Student: The target is a bacterial thioredoxin: MSEKIANLTAETFKLTVNSSQTPVLVDFWAPWCGPCKAIAPILEELAVELNGKLAIAKLNIDEHDSIPAEYGVRAIPTMILFKGGKVAETLVGLMPKETLKAKLKAHLN
The starting minibinder is: GLLEKLKEARKLLEEAVEEFYAGEPYMDGSPLAQLKYIVEEIIEGYEKGDVERVKKLIRIIRRRRSYLNERMLKVYNKVMEVVDAVDEDVN

This is the structural model for those sequences.
């Protein structure tokens, strides 16, 4: 069953990251960013495969610039994994699905 | 004309991305690559006469300034000379 990836705002980002009982991966992206578009289908697949173990969400940096600044996001795509409201890992750039999955699974055990 | 100058700005950004980031895994998502993508979309909108899209993209590229270091700002400023002229033309 495909899981919808939520599009966060500055307000919903903070609520989601701080209140989630499972780890949250936030993808920082923009509509004009080619590599961001290339990783999107990978994230859709992972949302299904890791359903119940990991929540995946997106934040459009054009619309919500304060959060990227707070976390020092300079390059996109950047994916930040949060556990208990704290940064567990920062993953920068486009990478193969199995590489990304392995990096994420290391934090889910 | 302004379209030709926009294409020159795109080429300047292509060269700068290679100069500053060659060999880096994040090169295609870098702050300078981001500017290049935005300029490409401005060119497309300008060619189509899509004034509202061009205005929106100009606001976007202006907000990207804060992500740039001093050397990148030199490139940005040259690009923005053209972008600002386009802004005046479409307003």
Where do they meet?

Tutor: Every structure and binding outcome we discuss is computed, not measured. The site spans the target's W32, C33 and P35, its acidic D62 and D65, and its loop from R74 to I76. Binder helices 2 and 3 supply most of the contacts, and a binder loop pairs with the target's backbone.

Student: Binder E41, in helix 2, rests against target W32. Is my colleague right that E41L binds more poorly?

Tutor: Yes, predicted binding is far poorer. No reliable pose emerges, so the cause is unclear, but greater hydrophobicity beside tryptophan is evidently no guarantee of a gain.

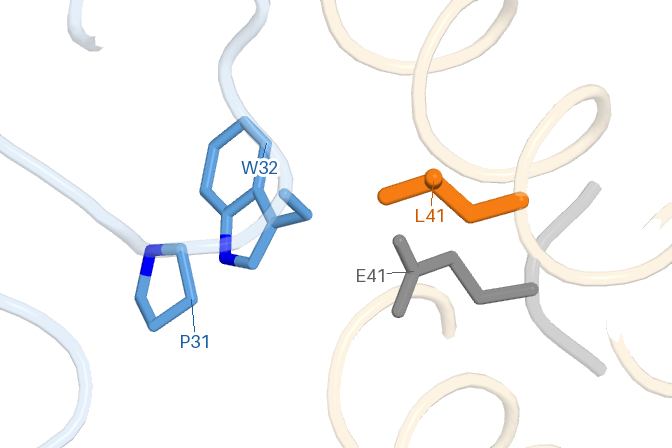
E41L beside target P31 and W32, with the old side chain gray, the new one orange and target residues blue. The close-ups each come from a single predicted structure, whose polar contacts are dashed; only those that persist from model to model count as bonds in the text.

Student: Binder I38, in the same helix, also touches target W32. Evaluate the effect of I38Q on affinity.

Tutor: Predicted affinity decreases sharply, and the binder's placement becomes uncertain. Polar glutamine probably covers the indole ring less well than isoleucine.

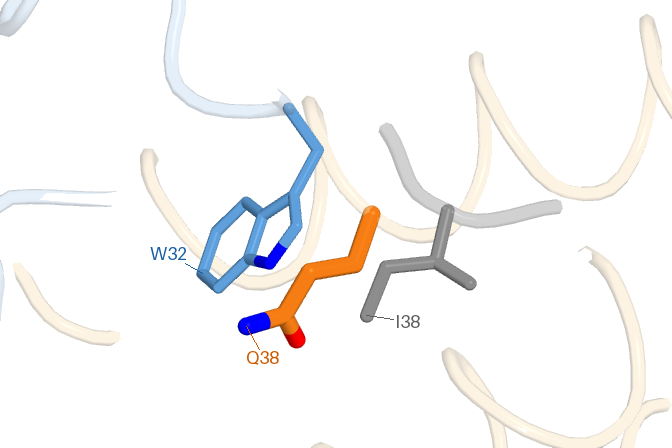
I38Q beside target W32.

Student: Binder Y67, in helix 3, lies against target R74. What's the likely effect of Y67W?

Tutor: Likely a loss in binding. There is no dependable pose to inspect, though the larger ring may be hard to accommodate.

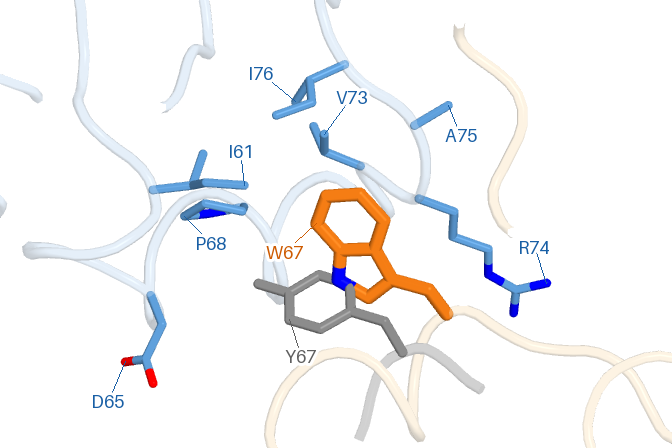
Y67W near target D65, P68, V73 and R74.

Student: I was wondering whether I38V with R63A makes a weaker binder. I38 contacts target W32, while R63, in helix 3, grazes target D62.

Tutor: Yes, a much weaker one in the prediction, without a trustworthy pose. Both replacements shorten side chains, and this round alone cannot divide the blame.

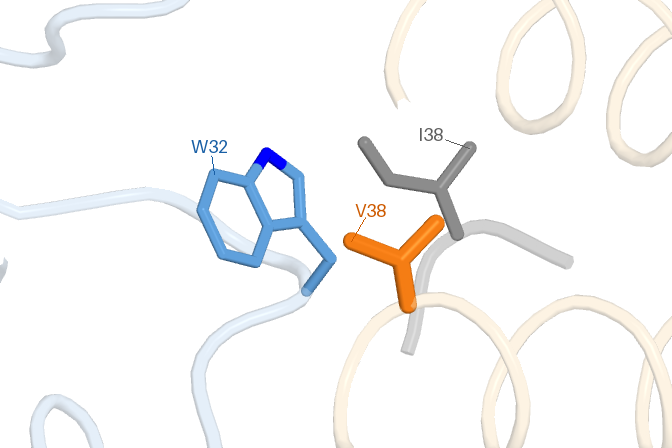
I38V, one of the paired replacements, beside target W32.

Student: Then take I38V alone, at that same contact with target W32. My colleague expects poorer binding than the start. Do you agree?

Tutor: Yes, predicted binding falls, and the pose is again uncertain. Valine has one carbon fewer and may not reach the ring as well. The pair fares worse still, suggesting that R63A adds its own cost there.

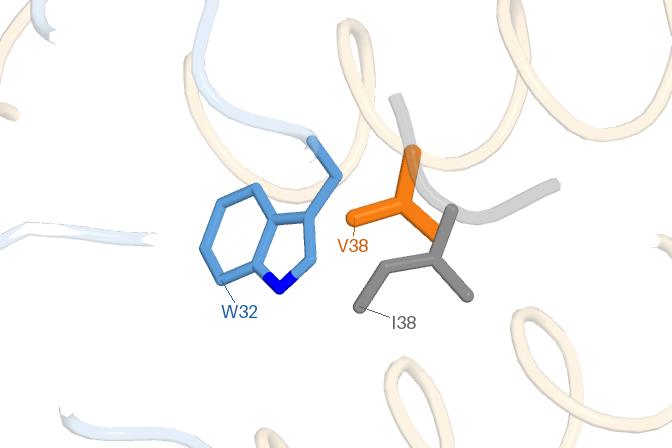
I38V alone beside target W32.

Student: In the binder's loop, D28 brushes target P35, and G29 shares a backbone hydrogen bond with target I76. Evaluate D28P with G29I.

Tutor: Computed affinity drops steeply, with no convincing pose. Proline restricts the backbone and isoleucine adds bulk where glycine has none, so either might disrupt the pairing. The start remains the incumbent, our best design so far.

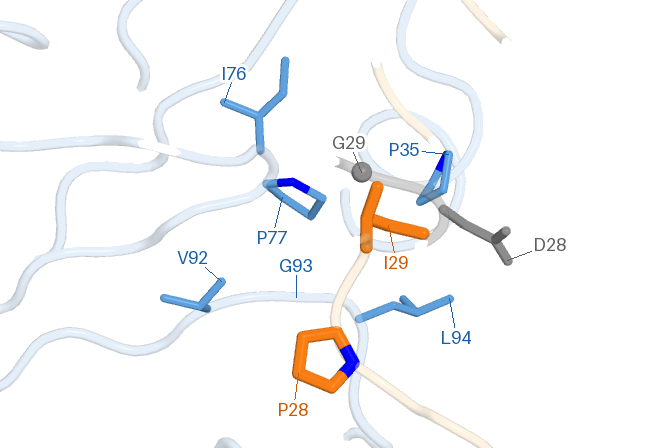
D28P and G29I near target P35, I76 and G93.

Student: Binder M72, in helix 4, has no consistent target contact. What's the likely effect of M72E?

Tutor: Likely a gain in binding. The glutamate forms a salt bridge with target R74, so complementary charge plausibly recruits an idle position. M72E is carried forward.

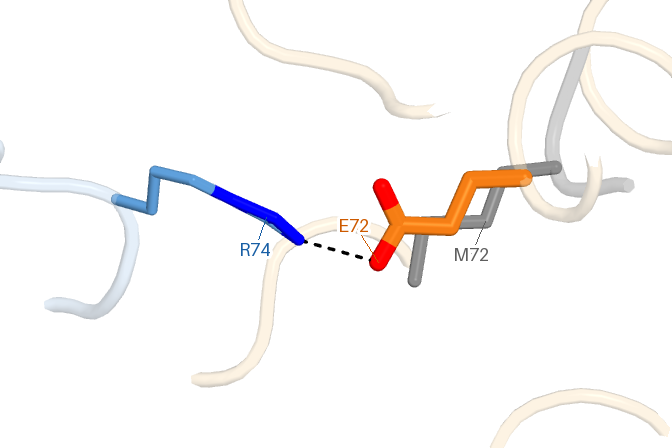
M72E beside target R74.

Student: In this incumbent, binder Y67 hydrogen-bonds to the backbone of target D65. Might Y67I make it weaker?

Tutor: Not weaker; predicted to be stronger, in fact. Isoleucine nestles against target R74, and its backbone hydrogen-bonds to that residue. A compact aliphatic group may fit here better than a large ring. Y67I is kept.

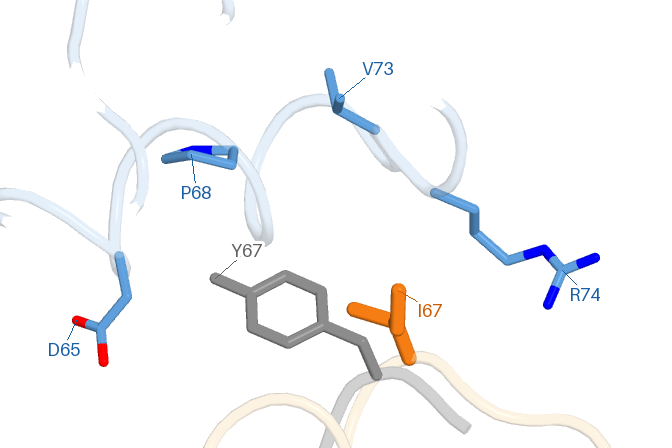
Y67I among target D65, P68, V73 and R74.

Student: Binder E72 has that salt bridge to target R74. Is my colleague right that E72N binds more poorly than the incumbent?

Tutor: Yes, according to the prediction. Neutral asparagine only skims target R74, and binder Y37 loses contact with target C33. The missing charge pair is the likeliest cause.

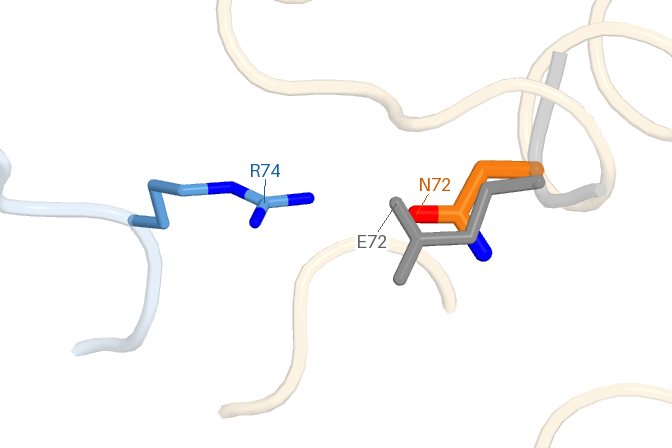
E72N beside target R74.

Student: In binder helix 3, L57 has no lasting target contact, and R63 now hydrogen-bonds to the backbone of target D62. Evaluate L57F with R63K.

Tutor: Predicted affinity increases. F57 settles against target W32, and K63 forms a salt bridge with target D65. Added nonpolar contact, the charge pair or both could be responsible. Both replacements join the incumbent.

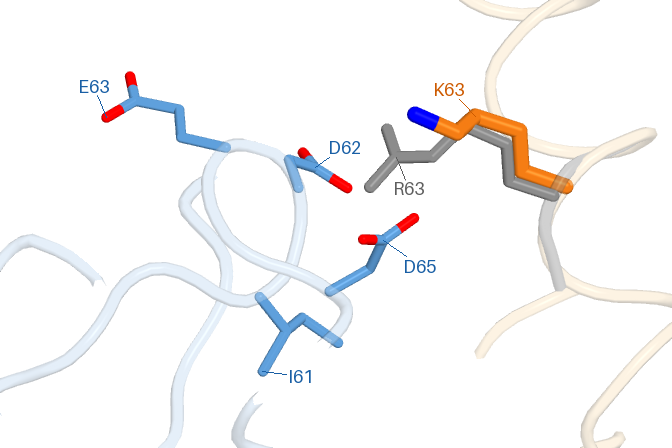
R63K near target I61, D62, E63 and D65.

Student: What's the likely effect of E72Y, at the binder glutamate paired with target R74?

Tutor: Likely a large loss, with no reliable pose. Tyrosine, like asparagine, removes the charge, and its bulk may add a further penalty.

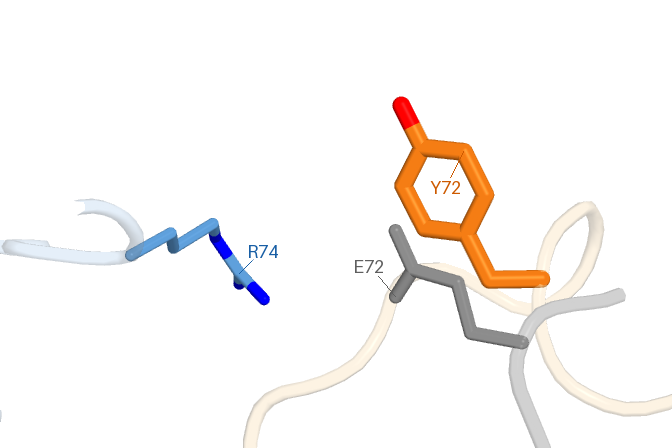
E72Y beside target R74.

Student: Binder F57 leans on target W32. Could you tell me whether F57M weakens binding?

Tutor: Not weaker, just about equivalent in the prediction. Methionine also contacts target W32, although binder Y37 loses its contact with target C33. An aromatic ring seems unnecessary here, but the incumbent keeps F57.

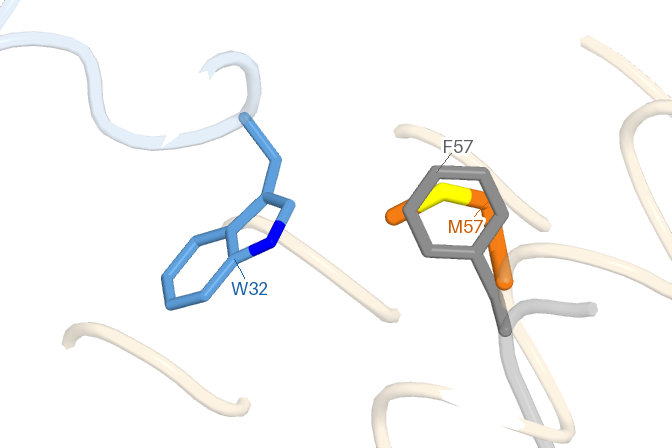
F57M beside target W32.

Student: Binder Y37, in helix 2, covers target W32, C33 and P35, while E72 pairs with target R74. My colleague thinks Y37F with E72K binds more poorly. Your opinion?

Tutor: The prediction agrees, by a wide margin, and offers no credible pose. Lysine could repel target R74, but its effect cannot be separated from that of removing the tyrosine hydroxyl.

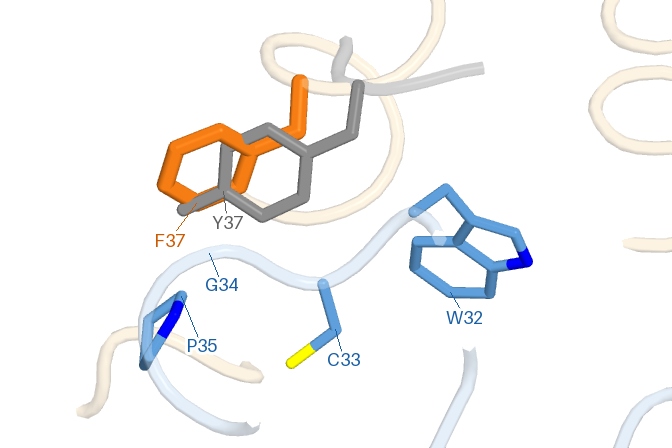
Y37F beside target W32, C33, G34 and P35.

Student: Binder loop residue S30 lightly touches target A75, and F57 meets target W32. Evaluate S30Q with F57R.

Tutor: Modelled affinity decreases greatly, leaving the pose unresolved. Charged arginine may suit that spot less well than phenylalanine or methionine, though S30Q could also contribute.

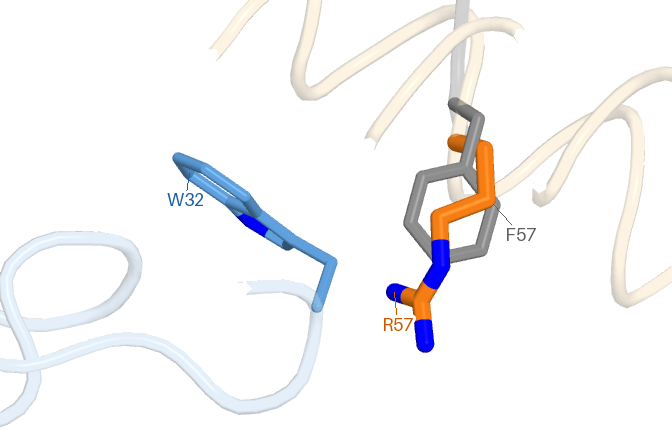
F57R beside target W32.

Student: Binder Q34, in helix 2, contacts target W32 and I76 and hydrogen-bonds to the backbone of target R74. Binder loop residue N69 grazes that arginine. What's the likely effect of Q34M with N69F?

Tutor: Likely a large loss. M34 retains both packing contacts and F69 lies against target R74, but the hydrogen bond disappears. Leaving that backbone without its polar partner may be costly, although neither replacement is tested alone.

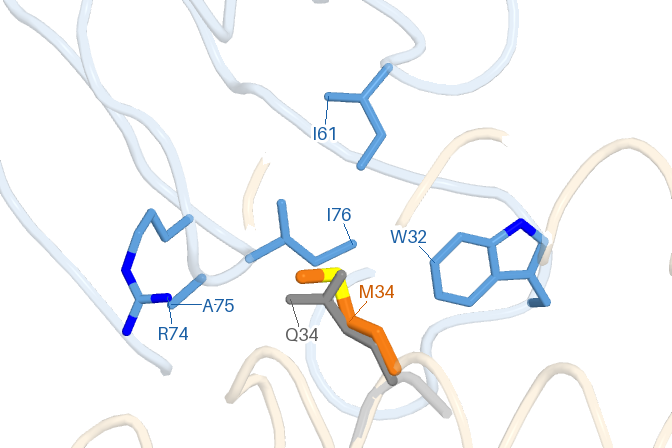
Q34M among target W32, R74 and I76.

Student: I was wondering whether S30T with I38K weakens the binder. S30 skims target A75, and I38 sits against target W32.

Tutor: Yes, it is predicted to be far weaker. T30 brushes target R74 and A75, K38 forms a salt bridge with target D62, and the pose shifts. Binder Y26 gains contact with target G93, but Q34 loses target I76, and Y37 loses target C33 and P35. The new charge pair apparently cannot offset the disturbed packing, though either replacement could drive the shift.

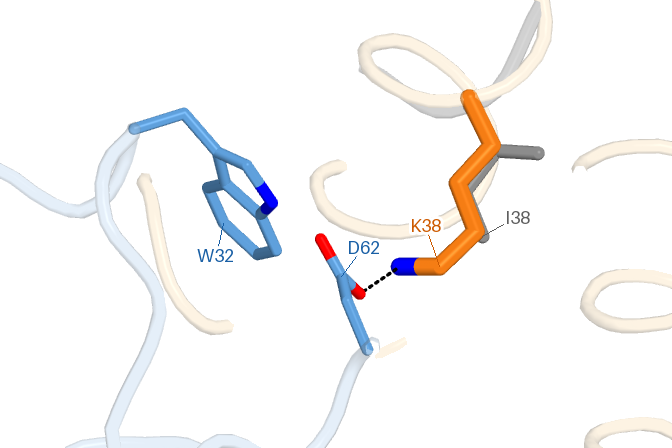
I38K near target W32 and D62, with the old binder laid onto the new pose.

Student: Binder Y37 spans target W32, C33 and P35. Is it true, as my colleague thinks, that Y37R binds more poorly?

Tutor: Yes, predicted binding is much poorer. Arginine still touches target W32 and hydrogen-bonds to its backbone, but loses the other contacts. A long, charged side chain may be unwelcome on this largely nonpolar patch.

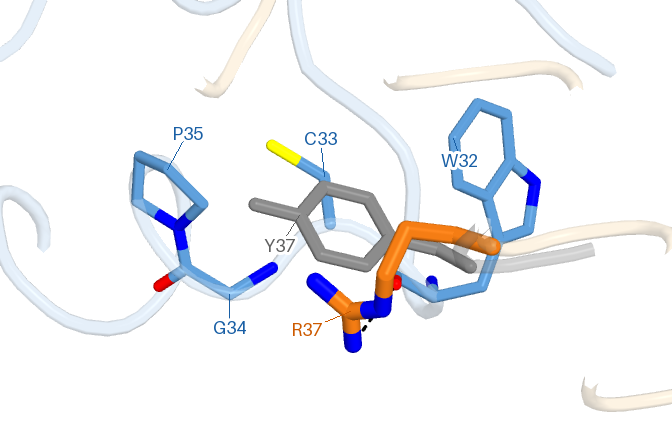
Y37R beside target W32, C33, G34 and P35.

Student: Evaluate Y37T, replacing that same tyrosine over target W32, C33 and P35.

Tutor: There is no discernible effect on predicted affinity, so the incumbent stays. Threonine touches only target W32. The other contacts therefore seem dispensable, and arginine's penalty more plausibly reflects its charge or shape.

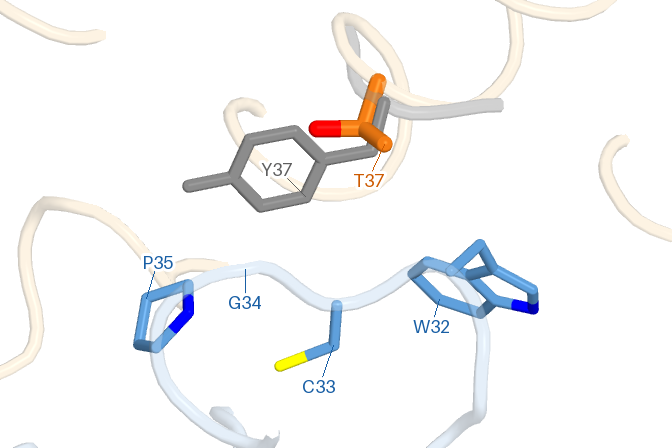
Y37T beside target W32, C33, G34 and P35.

Student: Which design is best overall?

Tutor: The incumbent carrying L57F, R63K, Y67I and M72E. It is predicted to bind far better than the start, with a confidently modelled interface: GLLEKLKEARKLLEEAVEEFYAGEPYMDGSPLAQLKYIVEEIIEGYEKGDVERVKKFIRIIRKRRSILNERELKVYNKVMEVVDAVDEDVN

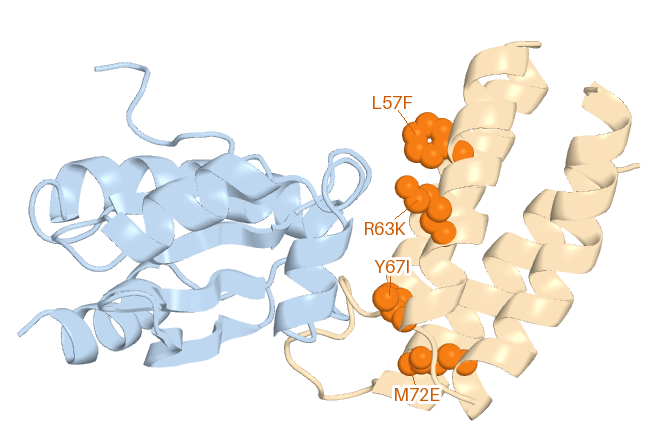
The final complex, with the target pale blue, the binder pale orange and side chains that differ from the start as orange spheres.

Student: What does this target want from a binder?

Tutor: The predictions favor nonpolar cover for target W32: isoleucine at binder position 38 and phenylalanine or methionine at 57, alongside binder I60. Position 37 accepts tyrosine or threonine, while 41 does much better with glutamate than leucine.

Around target R74, they favor glutamate at binder position 72 and isoleucine at 67. Lysine at 63 complements target D65, though its benefit is seen only together with F57. Binder G29 and Q34 provide hydrogen bonds to the target's backbone and appear worth preserving, on the evidence of paired replacements.

They disfavor removing the negative charge at binder position 72, placing tryptophan at 67 or arginine at 37, and making 38 smaller or polar. Positive charges at 38 and 57 are also suspect, even where a new salt bridge is on offer.